Side-chain swaps in an antibody against a bacterial VOC family protein

The target, a bacterial VOC family protein or one domain of it, has the sequence: MGAPVEWFDIMGKDGEQLKKFYSSLFGWKINSDNPMNYGVTDTDSGRGIGGGIATDEQGQPSVTIYITVKDINAKLKEIKTSGGSVLIERTVIPEMVTFAIFSDPDGNKIGLVEETECHDG

The starting antibody Fv has these heavy and light variable domains: VH: QVQLVQSGSELKKPGASVKVSCKASGYTFTYAIINWVRQAPGQGLEWMGWISFQNGKLTYAQGFTGRFVFSLDTSVSTAYLQISSLKAEDTAVYYCARENFLPFLSPYSNRGFNVWGQGTTVTVSS VL: DIQMTQSPSTLSASVGDRVTITCRASQSVFSYLAWYQQKPGKAPKLLIYKASKLQSGVPSRFSGSGSGTEFTLTISSLQPDDFATYYCQQYWEVPYTFGQGTKLEIK

Backbone model:
């Protein structure tokens, strides 16, 4: 019935320090072998969700969760009437993801991911 | 829909150079990573490294840190593999392959190499 | 470097057979494993990503399973179009590495 949270991002001014912090304290294996130095982890527990850890370009610390919904535009309309605001409109990245970013009434930045129906369009 | 089209096959002599092109069309150059993969005659697939269209960063596999150079021309959406001082053992099919990576939304990224160029055969013989 | 070892190297089978190909990693790659099909003279084609997820347009007779160091590709009922070479590939960490391949031949 509810929409699931399937990803998180932890961002801060020193992403390398953050990676060491979470890896040493919680045993996360974190792989950053990509051009963006974005740390990816499944948290290595066999349950729960995975996430990313990286440096924020503006030096702003944040924790963002991503909620999977069926229709981002419908949800963004509901969010706007409920006191939230849209930070990034529905954006399609072909063959990967459709997402958006909103701000809740207290200013927390939260992601939306659109549920992808397989190849039946 | 994303498509990778490579330049045509090349016949070269030892000591020459070759530059293989890989032109991408369709949406999504911002997050594309182009991987280069070599396949020698009758052999398996060997990862050579990658280059990112977003920022030009690249990595070479250890065996490819000398005579092999990856580059981009973003104005024409094209990645290049240049091989200098060609040797007979460079005879192979060279593939480019796209990997999608998002630095903030990873549950749907990391889908392996989902788009491949058709391959460019480089033959080095005297 | 993470070594990927496939077995068997060659597999003979008939149309309609169920076949299984295995792939072992020298250390955990979690679920970051892909399977590719390659026919002679053609580029590899992605079949399975993230160990078990079927790529769009791939027939449902293909399936993948496993995590960590042990992975399998299963074809539930072989079709004539399935005779090819199959590769596993880890993409958890660079250098990305492929298994040596499994050639699936008609019996």
């Amino acid at each position: 019935m509810g929409a699931p949270v399937e990803w998180f991002d932890i961002m801060g001014k020193d992403g390398e320090q953050l990676k060491k912090f979470y890896s040493s304290l919680f045993g996360w294996k974190i792989n950053s072998d990509n051009p963006m130095n974005y740390g990816v982890t499944d948290t290595d527990s066999g349950r729960g969700i995975g996430g990313g850890i990286a440096t924020d370009e503006q030096g702003q610390p944040s924790v963002t969760i991503y909620i999977t919904v069926k229709d981002i535009n419908a949800k963004l309309k509901e969010i706007k009437t409920s006191g939230g605001s849209v930070l990034i409109e529905r954006t399609v990245i072909p063959e990967m993801v459709t997402f958006a970013i909103f701000s809740d009434p207290d200013g927390n930045k939260i992601g939306l991911v659109e549920e992808t129906e397989c190849h039946d369009g | 829909q994303v498509q990778l089209v490579q330049s045509g096959s090349e016949l070269k002599k030892p000591g020459a150079s070759v530059k293989v092109s890989c032109k991408a069309s369709g949406y999504t150059f911002t997050y594309a990573i182009i991987n280069w993969v070599r396949q020698a005659p009758g052999q398996g697939l060997e990862w050579m490294g990658w280059i990112s269209f977003q920022n030009g960063k690249l990595t070479y596999a250890q065996g490819f840190t000398g005579r092999f150079v990856f580059s981009l021309d973003t104005s024409v959406s094209t990645a290049y593999l240049q091989i200098s001082s060609l040797k007979a053992e460079d005879t192979a099919v060279y593939y480019c392959a796209r990997e999608n990576f998002l630095p903030f939304l990873s549950p749907y990224s990391n889908r392996g190499f989902n788009v491949w160029g058709q391959g460019t055969t480089v033959t080095v013989s005297s | 470097d993470i070594q990927m070892t496939q077995s068997p190297s060659t597999l003979s089978a008939s149309v309609g057979d169920r076949v299984t190909i295995t792939c072992r990693a020298s250390q955990s790659v979690f679920s970051y494993l892909a399977w590719y099909q390659q026919k002679p003279g053609k580029a590899p084609k992605l079949l399975i990503y993230k160990a078990s997820k079927l790529q769009s347009g791939v027939p449902s007779r293909f399936s993948g399973s496993g995590s960590g160091t042990e992975f399998t590709l299963t074809i539930s009922s072989l079709q004539p179009d399935d005779f090819a070479t199959y590769y596993c590939q880890q993409y958890w960490e660079v250098p990305y590495t492929f298994g040596q391949g499994t050639k699936l031949e008609i019996k």

The site spans target strands bearing Trp7, Tyr66 and Phe99, a loop from Lys29 to Tyr38, and a patch around Ile93 and Met96. Heavy CDR-H3 lies across the strands, CDR-H2 meets target Pro35, and the light chain sits beside target Lys29 and Asn31. Antibody residues are marked heavy or light and numbered sequentially along each chain; unmarked residues are the target's. All structures and effects reported here are computed rather than measured.

The first variant has glutamate in place of heavy Gln54, which rests against Met36. Under this swap, predicted binding is better, and the variant becomes the working design. Glutamate keeps the same contact, while light Trp92 loses a backbone hydrogen bond to Asn31, so the contacts do not explain the gain.

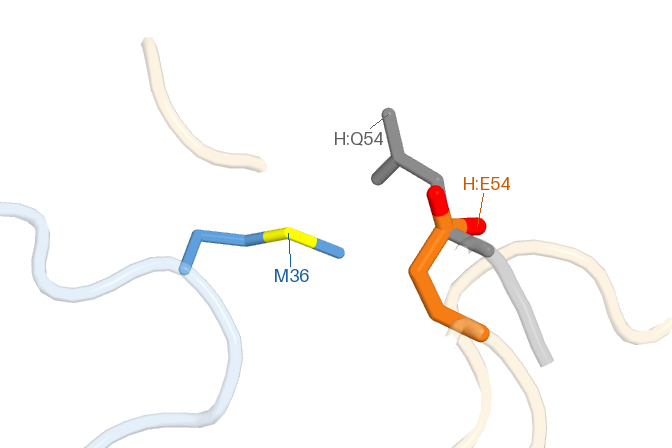
Glutamate in place of heavy Gln54 beside target Met36, with the old side chain gray, the new one orange and target residues blue. These views use one predicted model apiece and draw its polar contacts as dashes; the text counts only contacts that most of the models share.

The next variant has methionine in place of heavy Arg98, which forms a salt bridge with Glu95, and leucine in place of light Trp92, which lies against Asn31 and Val40. The model suggests that the pair leaves affinity lower than before. No reliable pose emerges, and either the lost charge or the lost ring could be responsible.

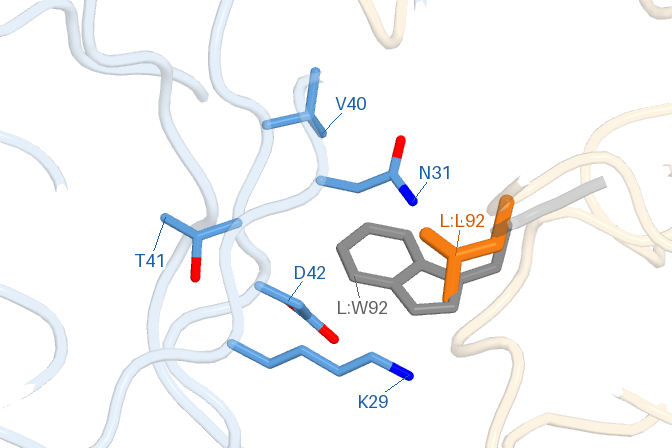
Leucine in place of light Trp92, with target Lys29, Asn31 and Val40.

Four swaps come together: methionine in place of heavy Ile33, tyrosine in place of heavy Phe104, serine in place of light Tyr32 and asparagine in place of light Ser56. The first three old residues touch Pro35, Phe99 and Val40 respectively; the fourth has no lasting contact. Carrying these swaps, the modelled complex appears less stable than the working design. Heavy Met33 keeps Pro35, but heavy Tyr104 trades Phe99 for Asp9 and Tyr38, and light Ser32 loses Val40. No single cause can be isolated.

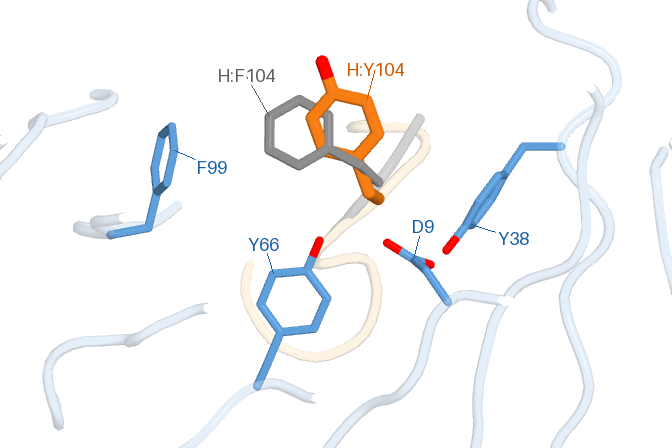
Tyrosine in place of heavy Phe104, with target Asp9, Tyr38, Tyr66 and Phe99.

Another variant has only serine in place of heavy Phe104, the ring that meets Phe99. Introducing it is predicted to raise binding, and it is carried forward. Serine donates a hydrogen bond to Asp9, although heavy Ser106 eases away from Tyr38. A small hydroxyl group probably suits the nearby carboxylate better than a bulky ring does.

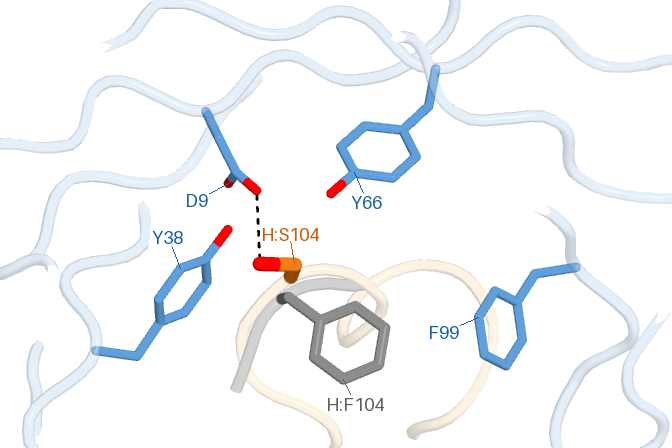
Serine in place of heavy Phe104, with target Asp9, Tyr38, Tyr66 and Phe99.

The following variant has asparagine in place of heavy Trp50, lysine in place of heavy Phe101, phenylalanine in place of heavy Pro107 and valine in place of heavy Ser109. The old residues touch, in order, Asn34 and Pro35, Asn34 and Tyr38, Trp7, and Met96. With these swaps the antibody ends up a far weaker binder in the prediction and cannot be placed with confidence. Removing two aromatic rings from around Asn34 is a plausible cause.

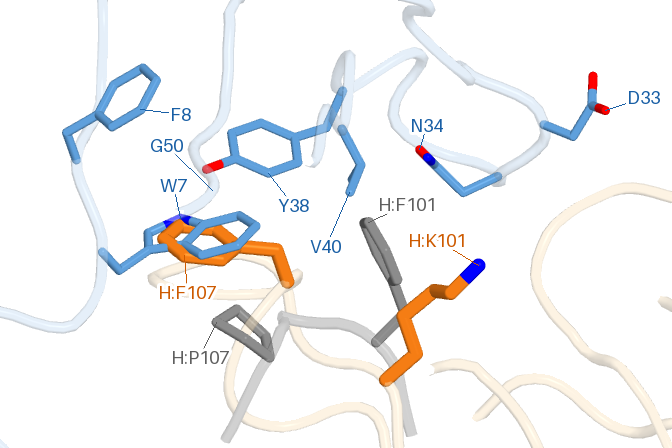
Lysine in place of heavy Phe101 and phenylalanine in place of heavy Pro107, laid onto the earlier pose near target Trp7, Asn34 and Tyr38.

Next comes glutamate in place of light Ser56, which only grazes Asp120. Against the target, this form is predicted to perform on a par with the working design, and it is not kept. Glutamate finds no lasting partner, which suggests that this peripheral position contributes little.

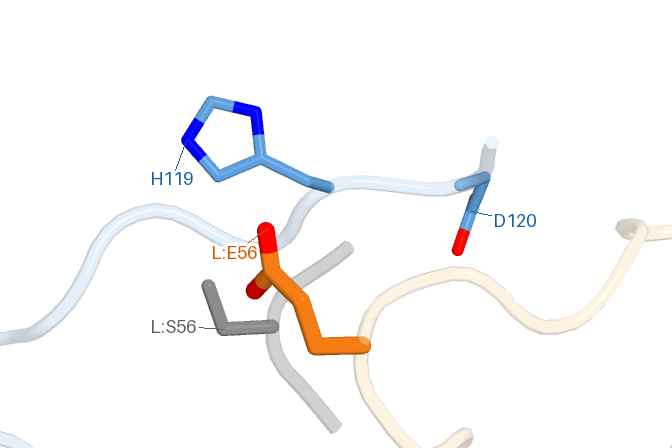
Glutamate in place of light Ser56, near target His119 and Asp120.

A further variant has aspartate in place of heavy Gly56, which has no stable contact, and isoleucine in place of heavy Leu102, which brushes Ile93, Met96 and Val97. Under these swaps, computed binding is better, and both are kept. The aspartate stays clear of the target, while the isoleucine settles against Ile93 and Met96. Its branched shape may fit this hydrophobic patch more closely, though neither swap is tested alone.

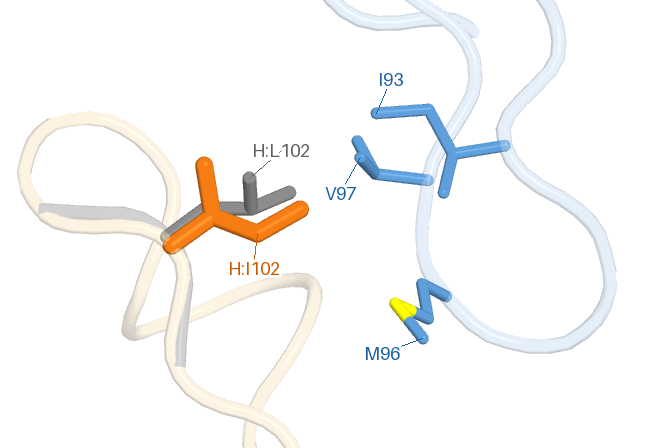
Isoleucine in place of heavy Leu102, with target Ile93, Met96 and Val97.

The next swap is phenylalanine in place of heavy Tyr108, which sits against Trp7, Val97 and Val113. The model suggests that it leaves affinity about where it was, and the working design is unchanged. Phenylalanine keeps those contacts and adds Glu6 and Tyr66, so the hydroxyl appears dispensable in this largely nonpolar setting.

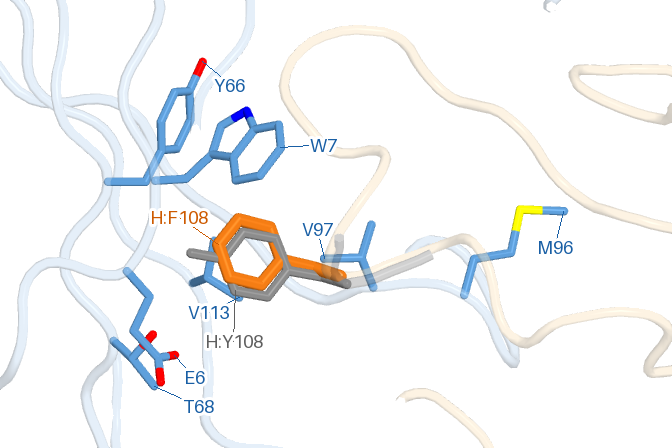
Phenylalanine in place of heavy Tyr108, with target Glu6, Trp7, Tyr66, Val97 and Val113.

Methionine in place of heavy Tyr27, which touches Pro94, is paired with glutamine in place of heavy Phe101, which touches Asn34 and Tyr38. Carrying both, the complex is predicted to be far less stable than the working design, and its pose is uncertain. This is a second setback involving a polar replacement for heavy Phe101, hinting that its ring matters, although heavy Tyr27 loses a ring too.

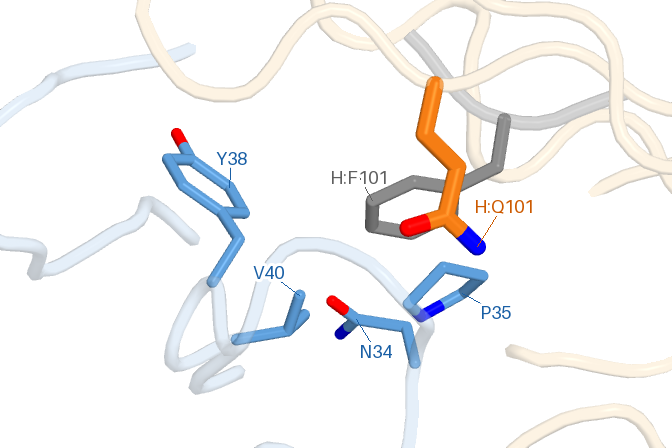
Glutamine in place of heavy Phe101, with target Asn34, Pro35, Tyr38 and Val40.

Another variant has phenylalanine in place of heavy Tyr27, lysine in place of heavy Ser104, histidine in place of light Tyr32 and phenylalanine in place of light Trp92. The old heavy residues engage Pro94 and Asp9 respectively, light Tyr32 skims Trp7 and Val40, and light Trp92 covers Lys29, Asn31 and Val40. Introducing the set is expected to lower binding sharply. Heavy Phe27 loses its contact, light His32 just reaches Val40, and light Phe92 retains only Asn31. Heavy Lys104 lies against Asp9 and gains a backbone hydrogen bond to Tyr66, but lacks serine's bond to Asp9. The losses probably add up.

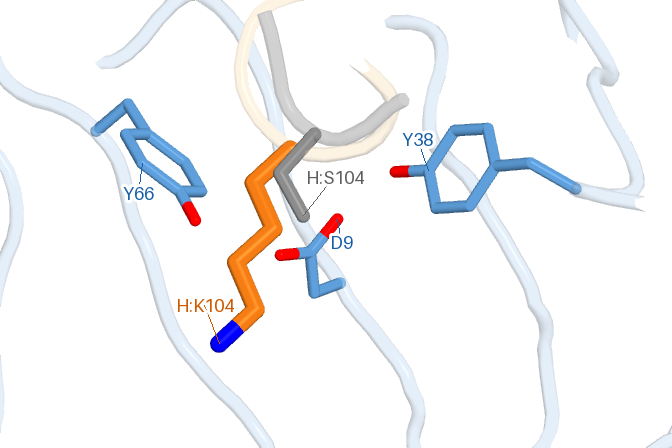
Lysine in place of heavy Ser104, with target Asp9, Tyr38 and Tyr66.

The following variant has asparagine in place of both heavy Ser52 and heavy Tyr108, alanine in place of light Tyr32 and isoleucine in place of light Tyr96. Heavy Ser52 meets Pro35 and heavy Tyr108 meets Trp7, Val97 and Val113. Light Tyr32 skims Trp7 and Val40, and light Tyr96 skims Asp33. The antibody ends up a much weaker predicted binder, with no dependable pose. Three rings go at once, and a small amide at heavy 108 seems a poor match for its hydrophobic neighbors.

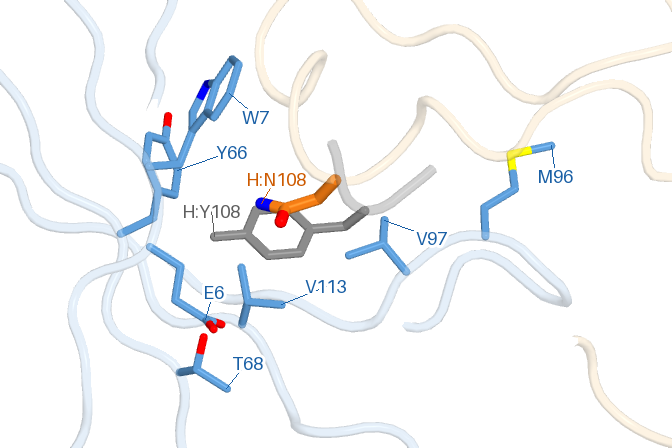
Asparagine in place of heavy Tyr108, laid onto the earlier pose with target Trp7, Tyr66, Val97 and Val113.

Alanine in place of heavy Ser106, which lightly touches Trp7, Tyr38 and Val40, comes with leucine in place of heavy Tyr108, tyrosine in place of light Trp92 and isoleucine in place of light Tyr96. Those three rings have the contacts just described. This form is computed to perform far worse than the working design, again without a settled pose. Leucine may be unable to stand in for a flat ring beside Trp7, but the other swaps could equally be at fault.

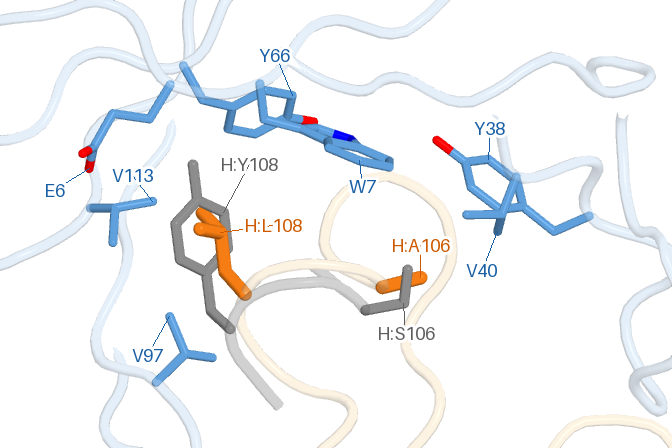
Leucine in place of heavy Tyr108 and alanine in place of heavy Ser106, with target Trp7, Tyr38, Val40, Val97 and Val113.

Next are threonine in place of light Tyr32, at the edge of Trp7 and Val40, and isoleucine in place of light Leu54, which has no lasting contact. Under these swaps, predicted binding is worse. Neither new residue holds the target, and light Val94 loses its backbone hydrogen bond to Asp33. The tyrosine may support the neighboring light-chain loop more than its slight contacts imply.

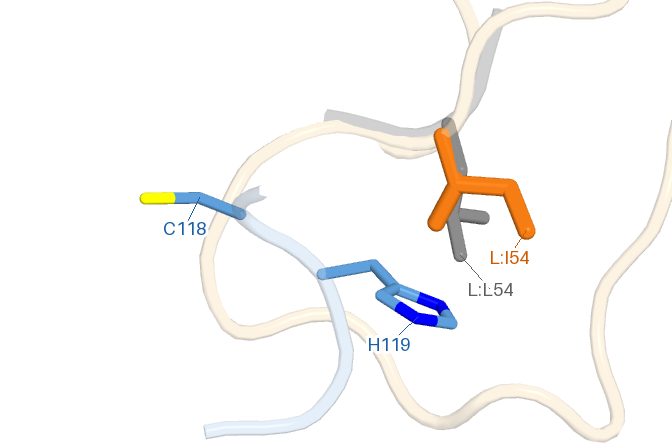
Isoleucine in place of light Leu54, near target Cys118 and His119.

A single swap puts valine in place of heavy Ser52, against Pro35. The model suggests that it leaves affinity far lower than before. Valine still touches Pro35, but the surroundings shift: heavy Glu54 loses Met36 as heavy Tyr31 gains it, heavy Trp50 reaches Asp33, and light Val94 loses its hydrogen bond there. The space beside Pro35 probably has little room for a larger side chain.

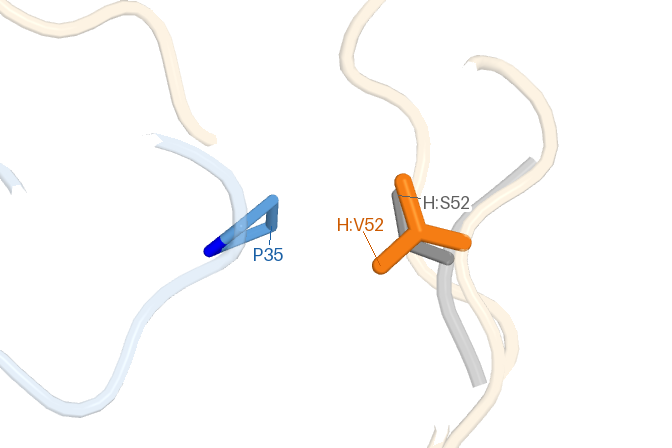
Valine in place of heavy Ser52, beside target Pro35.

Another variant has tyrosine in place of heavy Pro107, which touches Trp7, and valine in place of heavy Ser109, which touches Met96. Carrying both, the modelled complex appears more stable, and it becomes the working design. The tyrosine spans Glu6 and Trp7 and the valine spans Met96 and Val97, although heavy Ile102 and Leu105 give up some contacts. Broader packing is the likely benefit. The same valine appeared in an earlier, much weaker predicted binder, which points to its companions there as the problem.

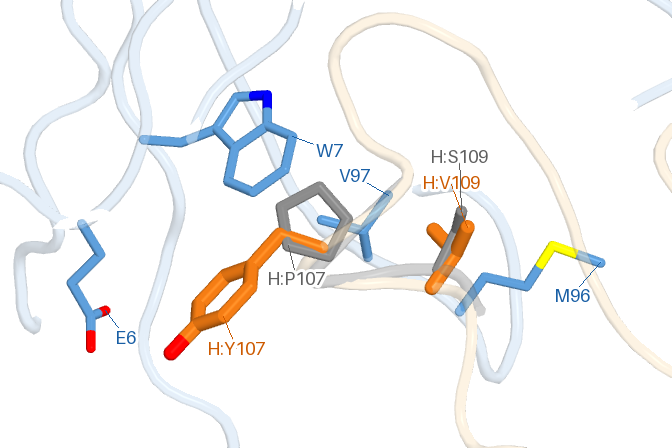
Tyrosine in place of heavy Pro107 and valine in place of heavy Ser109, with target Glu6, Trp7, Met96 and Val97.

Serine in place of heavy Phe29, which has no stable target contact, is paired with valine in place of heavy Pro103, which rests on Met36 and Tyr38. Introducing them is predicted to lower binding greatly, and no trustworthy pose results. Either swap might alter the shape of its loop.

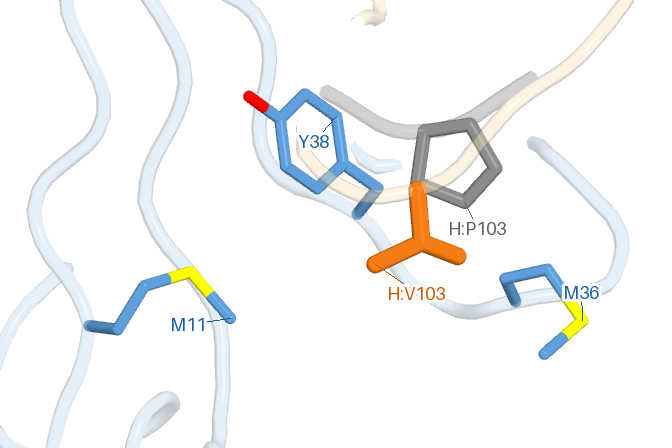
Valine in place of heavy Pro103, with target Met11, Met36 and Tyr38.

The same two swaps are then combined with phenylalanine in place of heavy Tyr108, now touching Glu6, Trp7, Tyr66, Val97 and Val113, and isoleucine in place of light Ser31, which has no lasting contact. The antibody ends up a stronger predicted binder than the working design, and all four are kept. Heavy Val103 keeps proline's partners, heavy Phe108 keeps all of tyrosine's but Val97, and heavy Ser29 and light Ile31 stay off the target. Heavy Leu105 regains Tyr66, and light Val94 bonds to Asp33. These modest changes do not explain the reversal, and the swaps evidently depend on their context.

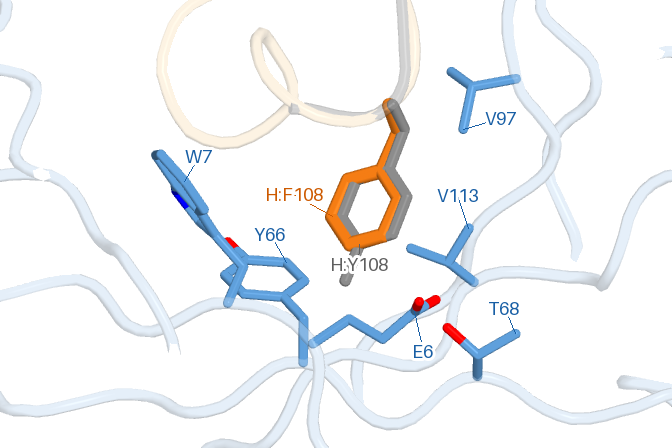
Phenylalanine in place of heavy Tyr108, with target Glu6, Trp7, Tyr66, Val97 and Val113.

This variant is the best overall, with a confidently modelled interface and far better predicted binding than the start. It carries heavy Ser29, Glu54, Asp56, Ile102, Val103, Ser104, Tyr107, Phe108 and Val109, plus light Ile31: VH: QVQLVQSGSELKKPGASVKVSCKASGYTSTYAIINWVRQAPGQGLEWMGWISFENDKLTYAQGFTGRFVFSLDTSVSTAYLQISSLKAEDTAVYYCARENFIVSLSYFVNRGFNVWGQGTTVTVSS VL: DIQMTQSPSTLSASVGDRVTITCRASQSVFIYLAWYQQKPGKAPKLLIYKASKLQSGVPSRFSGSGSGTEFTLTISSLQPDDFATYYCQQYWEVPYTFGQGTKLEIK

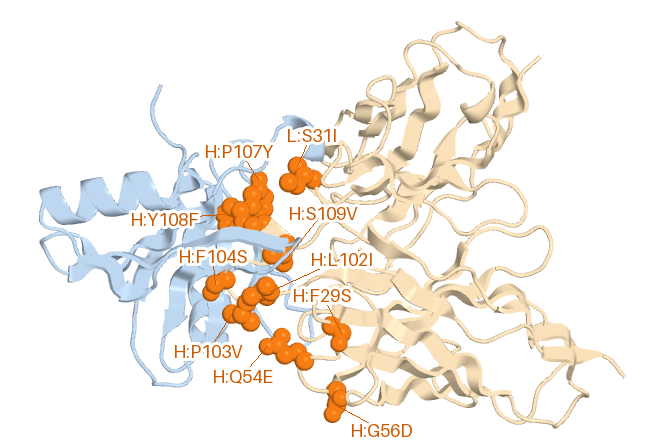
The final complex, with the target pale blue, the antibody pale orange and side chains that differ from the start as orange spheres.

The predictions favor a largely hydrophobic heavy CDR-H3 with one small polar residue. That means rings at heavy 101 against Asn34 and Tyr38 and at heavy 107 and 108 against Trp7, aliphatic side chains at heavy 102, 105 and 109 facing Ile93, Phe99 and Met96 respectively, and serine at heavy 104 bonding to Asp9. Around Pro35 they favor heavy Trp50 beside a small heavy Ser52, with glutamate at heavy 54 for reasons that remain unclear. On the light chain they favor keeping Trp92 and Tyr32. The changes to avoid are valine at heavy 52 and, on the evidence of combined swaps only, long or bulky residues at heavy 104, replacement of light Trp92, and loss of the rings at heavy 101, heavy 108 or light 32.